# Side-chain substitutions in a minibinder for a Desulfobacterales phosphoglycolate phosphatase

The binder covered a surface of helices and loops on phosphoglycolate phosphatase from unclassified Desulfobacterales, where nonpolar patches lay among charged side chains. All structures and binding effects were computed predictions, with none measured.

Target sequence: MKDIKVVVFDCDGVLFNTDRANRAYYNAVLRRLGKPEITAEQFAFVHMHAVAVSMRYLFPDDLEHQAAERFRREMDYRPFVQEMEMEPGLIPLLSRLRPRYKTAIATNRTDTMDTVIKAHGLTDYFDLVICARDVVNPKPHPEPLQKILTYFHTDPRQTVYVGDSDVDARTAEGAGVFFVAYKNAALSADYHLNRMEDLEAILNGTPMHAD

Starting 67-residue binder: MTDLQEFNKKLLDLMLKYGGAISSREEWLEEEYNLAKFYLKYKKGELTKEEAFKKMDEKADEIIEEH

The binder's first helix reached target M48, P140 and R170, while its second ran across target F45, H49, V53 and Y57. Each step altered the template, meaning the best design up to that point.

## 1. L29E

L29E, in the second helix, strengthened the modelled interaction and entered the template. Leucine had only grazed target A50, A52 and V53, and glutamate made similarly light contact with A52, V53 and T110. A polar group may suit this loosely packed spot, although the contacts offered no clear explanation.

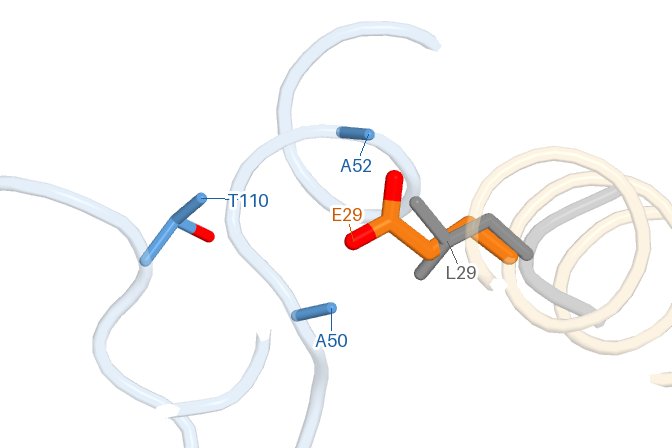
L29E beside target A50, A52 and T110, with the old side chain gray, the new one orange and target residues blue. Only one of the repeated predictions is pictured each time, with dashes for its possible hydrogen bonds; the text follows the consensus of the predictions, so the two can differ.

## 2. Q5H/K9Y

The first-helix pair Q5H/K9Y was inferior by the score and was dropped. H5 brushed target M48, where glutamine had made no lasting contact. Y9 lay against target R170, removing a positive charge from beside the arginine, and binder M15 gained contact with target P140. These seemingly helpful changes left the decline unexplained.

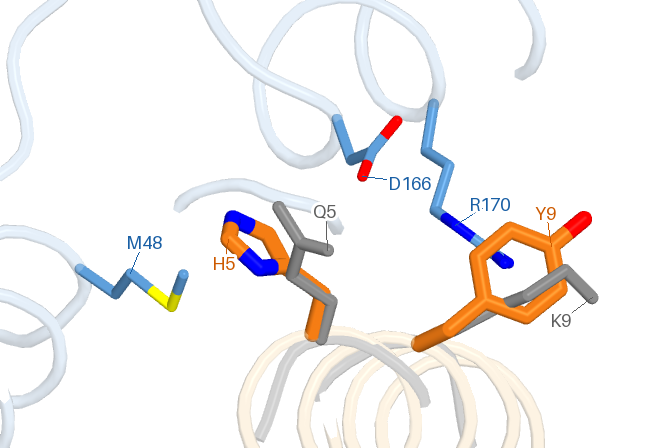
Q5H/K9Y with target M48, D166 and R170.

## 3. L12K

L12K was predicted to diminish binding sharply and was discarded. Leucine had nestled among target P140, D166, V167 and R170, whereas the lysine variant could not be placed reliably. Partly burying a positive charge near an arginine was probably costly.

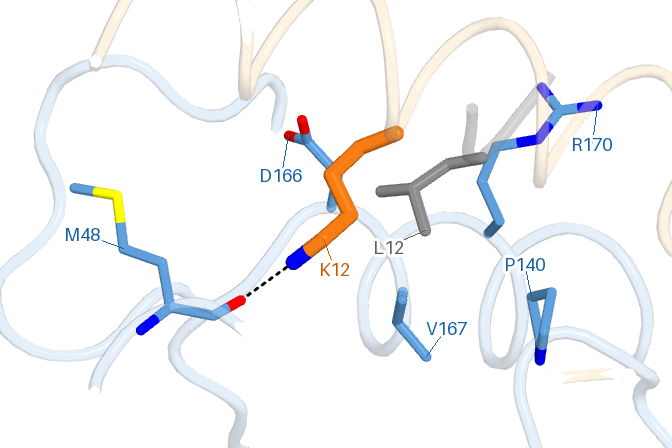
L12K with target M48, P140, D166, V167 and R170.

## 4. L4A

With L4A the modelled interaction became weaker, so leucine stayed. Near the start of the first helix, it had covered target A44, F45 and M48, while alanine merely skimmed M48. A methyl group was apparently too short for this hydrophobic patch.

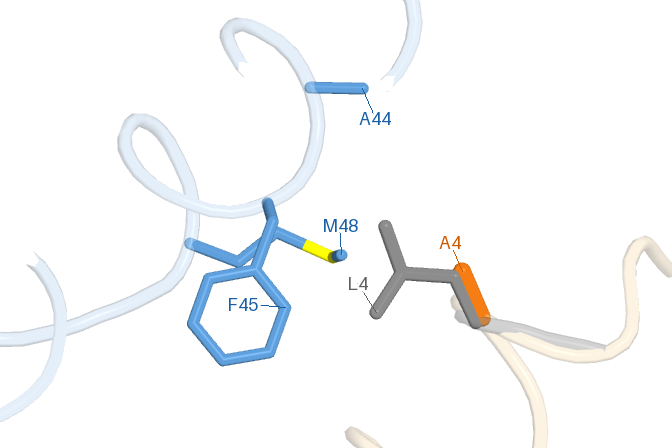
L4A with target A44, F45 and M48.

## 5. D13E/Y39R

D13E/Y39R proved far inferior by the score and was rejected. Binder D13 had formed a salt bridge with target R170, and Y39 had rested on target F45. The variant gave no dependable binding geometry, and this step alone could not separate the two substitutions.

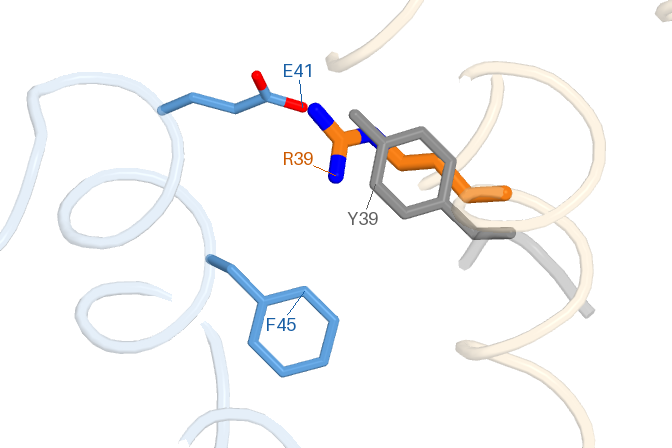
Y39R with target E41 and F45.

## 6. L12S

L12S greatly weakened the modelled interaction and was not retained. As with lysine, the binder's placement became uncertain. Since both a small polar and a long charged replacement fared badly, the site around target P140 and V167 seemed to need nonpolar bulk.

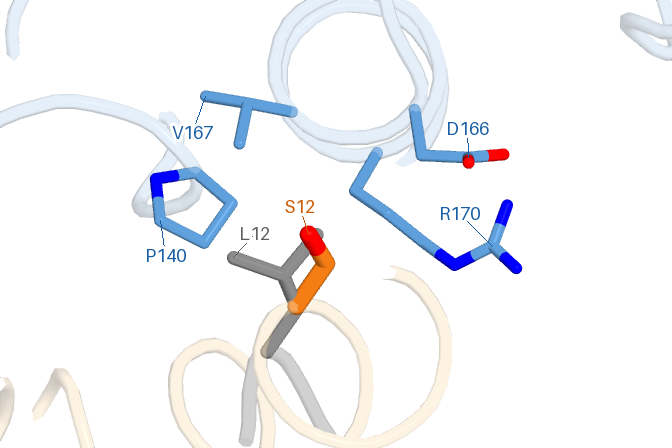
L12S with target P140, D166, V167 and R170.

## 7. S23P/E32R

For S23P/E32R, predicted binding fell steeply, and the template stood. S23, in the binder's loop, had lightly touched target V136, while E32 had hydrogen-bonded to target H49 and leaned on V53. No trustworthy complex emerged. Either proline's backbone constraint or the charge reversal could have been responsible.

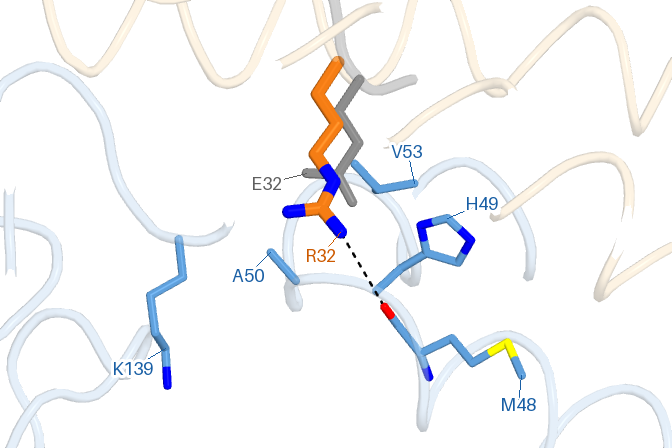
E32R with target M48, H49, A50, V53 and K139.

## 8. N8H/A21V

N8H/A21V was predicted to boost binding, and both substitutions were carried forward. Histidine kept asparagine's contact with target M48, added a hydrogen bond to its backbone and reached target H49. Elsewhere, binder E29 settled against target A52, and E32 lost its hydrogen bond to H49.

Loop position 21 had no persistent target contact as either residue. The histidine ring, able both to pack and to hydrogen-bond, was thus the likelier contributor, but it was not tested alone.

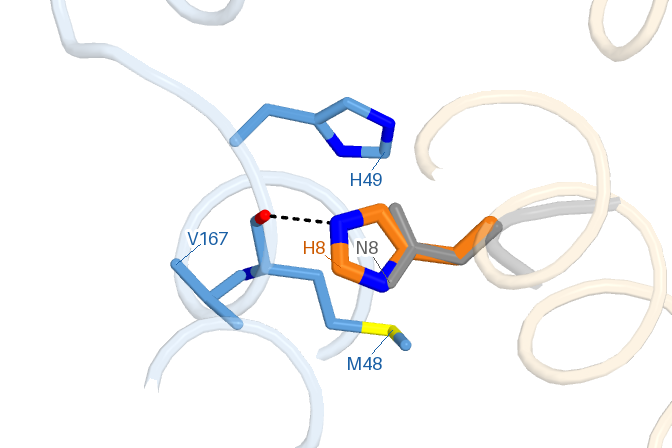
N8H with target M48, H49 and V167.

## 9. D13N/E32H

The modelled interaction was weaker with D13N/E32H, which was set aside. The salt bridge from position 13 to target R170 became a hydrogen bond, and binder K9 lost its backbone hydrogen bond to that arginine. H32 added packing with target H49 while keeping V53, and binder M15 engaged target P140. Removing two negative charges may have outweighed these gains, though neither substitution was isolated.

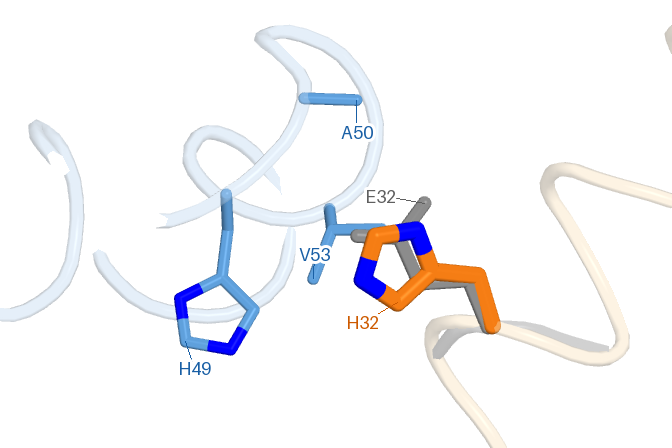
E32H with target H49, A50 and V53.

## 10. D13E

D13E left the score essentially unchanged, and aspartate was kept. The longer glutamate lost the salt bridge and only just reached target R170. Binder K9 moved away from R170, giving up its backbone hydrogen bond but pairing with target D166, and M15 met target P140. These shifts may have offset the loss. In hindsight, Y39R was the likelier culprit in step 5, although the template had since changed.

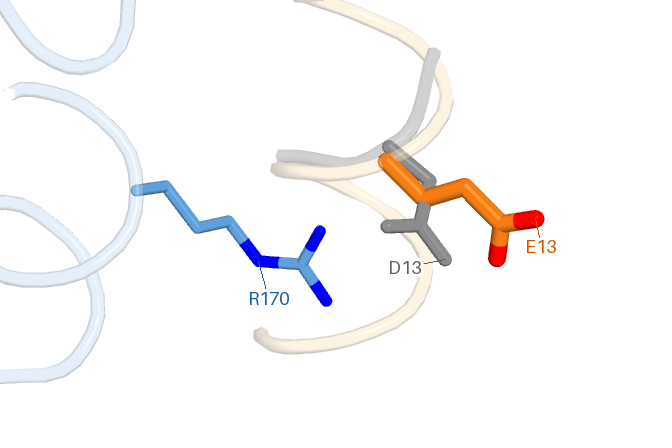
D13E with target R170.

## 11. L11F

A large drop in predicted binding followed L11F, so it was not adopted. Phenylalanine, in the first helix, pressed against target H49, which leucine had scarcely reached. Binder E32 regained its hydrogen bond to H49, but H8 lost contact with that residue, as did E29 with target A52. The bulky ring may have crowded its neighbours.

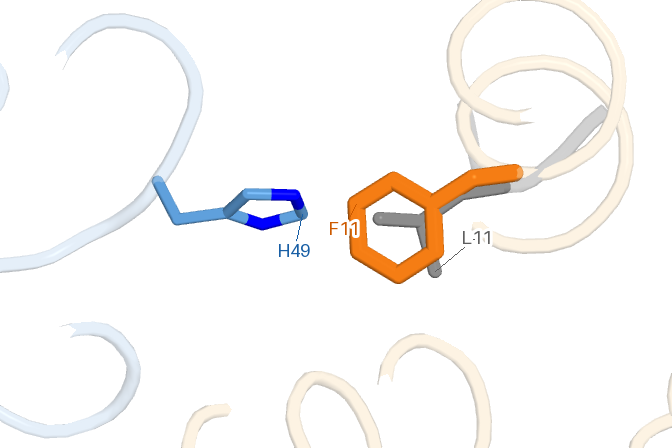
L11F with target H49.

## 12. E32W

E32W was markedly inferior by the score, and glutamate remained. Tryptophan preserved the contact with target V53, hydrogen-bonded to H49 and extended to P140, while binder W28 lost its packing with target N137. The added contacts apparently did not compensate for that shift or for the missing carboxylate.

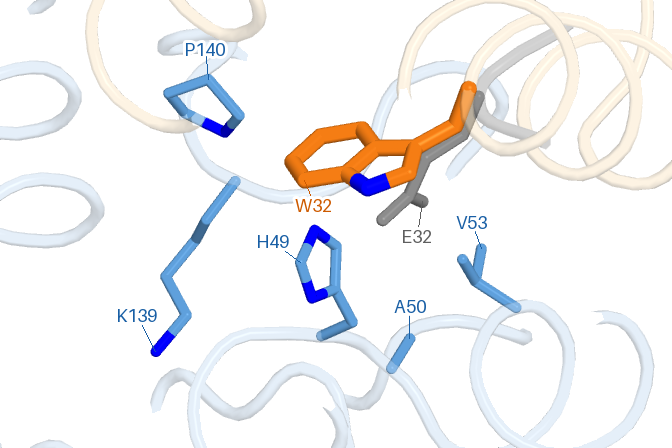
E32W with target H49, A50, V53, K139 and P140.

## 13. E32I

E32I also made the modelled interaction much weaker and was abandoned. Isoleucine still met target V53, and binder M15 gained target P140, but H8 lost both its hydrogen bond to the target M48 backbone and its contact with H49. Every variant lacking E32 had declined, suggesting that this site preferred a flexible, acidic side chain.

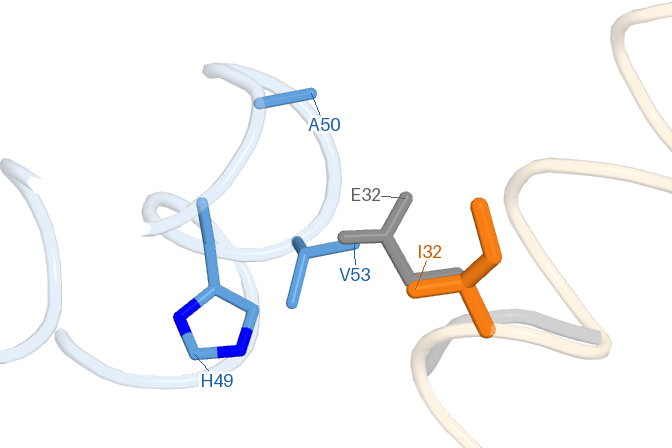
E32I with target H49, A50 and V53.

## 14. S23A

Predicted binding held steady with S23A, and the template kept serine. Both residues made only glancing contact with target V136, so the hydroxyl at this loop position appeared to contribute little.

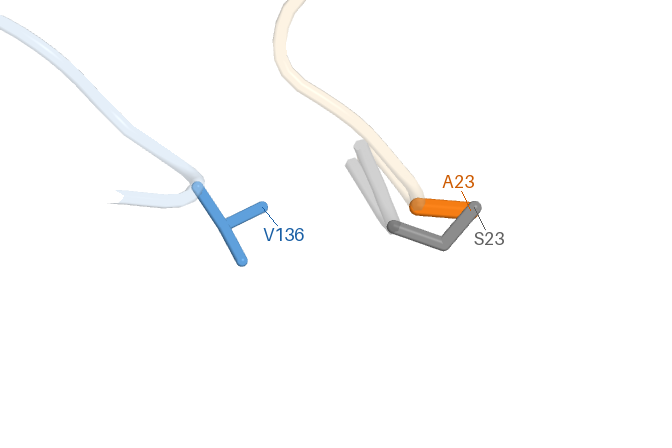
S23A with target V136.

## 15. E29R

E29R was predicted to diminish binding and went no further. Arginine lay against target A50 in place of glutamate's partner, A52, and binder R25 gained contact with target R133. Together with step 1, this hinted that negative charge suited position 29, although no salt bridge accounted for the preference.

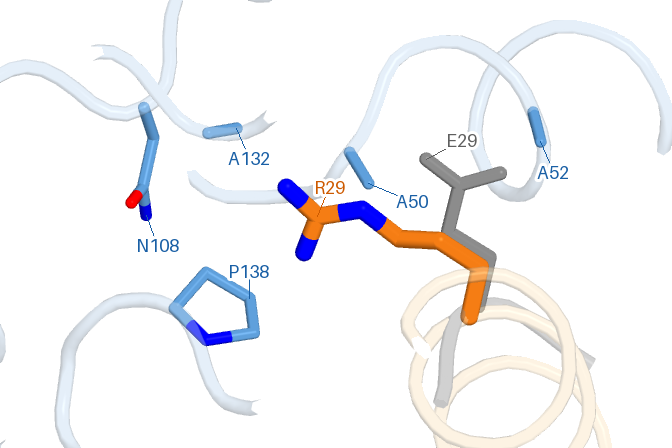
E29R with target A50, A52, N108, A132 and P138.

## 16. E29V/A36L

The second-helix pair E29V/A36L substantially weakened the modelled interaction and was rejected. Valine added target V53 to the A52 contact, and leucine added Y57 to the F45 contact. Binder R25 shifted from target A132 to R133, hydrogen-bonding to its backbone. Meanwhile, binder L4 lost its packing with target M48, and H8 lost its hydrogen bond there. Extra bulk at position 36 may have displaced the first helix, but the loss of E29 could also have mattered.

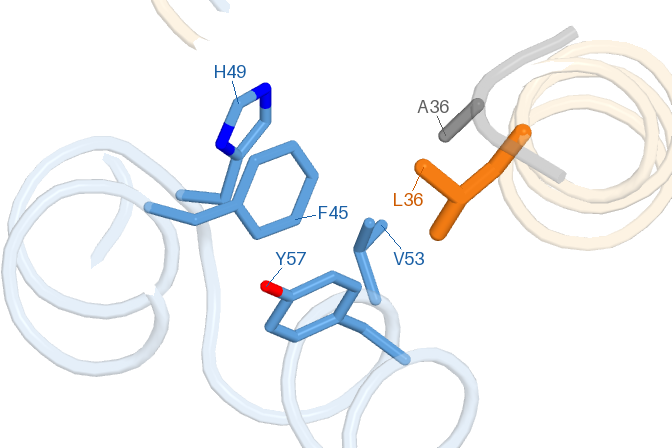
A36L with target F45, H49, V53 and Y57.

## 17. M15Q

M15Q, in the first helix, was superior by the score and joined the template. Glutamine sat against target P140, which methionine had only brushed. Binder G20 gained a backbone hydrogen bond to target N137, and E32 packed with target H49, while the K9 hydrogen bond to target R170 and the E29 contact with target A52 were lost. Methionine had also reached P140 in several unimproved variants, so the benefit may have owed more to glutamine's polarity or the new loop contact.

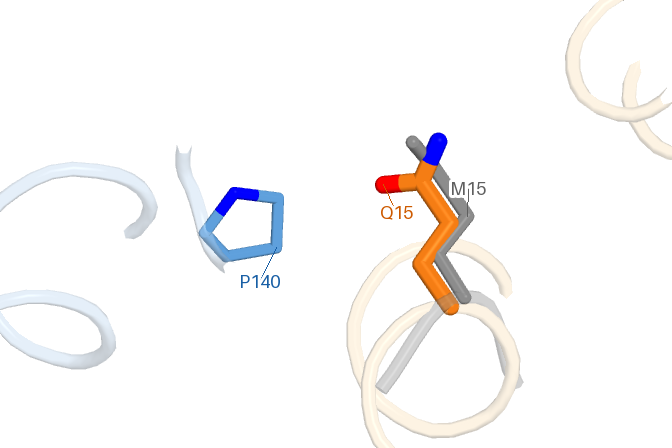
M15Q with target P140.

## The resulting design and the target's preferences

The best design carried N8H/M15Q/A21V/L29E. It was far superior to the start by the score, and its interface was predicted with confidence.

Final sequence: MTDLQEFHKKLLDLQLKYGGVISSREEWEEEEYNLAKFYLKYKKGELTKEEAFKKMDEKADEIIEEH

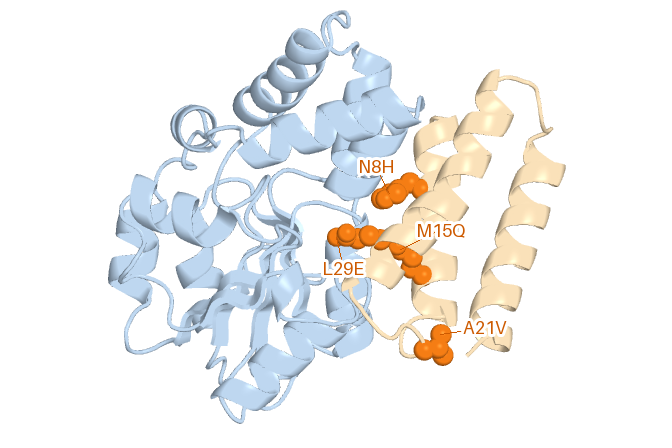
The final complex, with the target pale blue, the binder pale orange and side chains differing from the start as orange spheres.

The predictions favored two hydrophobic anchors on the binder's first helix: L4 over target A44, F45 and M48, and L12 against target P140 and V167. Around them, they favored polar side chains that could also pack, namely H8 (introduced with V21) at target M48, Q15 at P140, E29 near A52, and E32 at H49 and V53. Position 13, facing target R170, accepted either acid, and position 23 accepted serine or alanine.

Binder L16, W28, Y33 and L40 supplied further packing, and K43 paired with target E41, though none was varied. The predictions argued against shortening L4, making position 12 polar, placing phenylalanine at 11, putting arginine at 29 or replacing E32. On less direct evidence, they also favored keeping position 36 small and position 39 aromatic against target F45.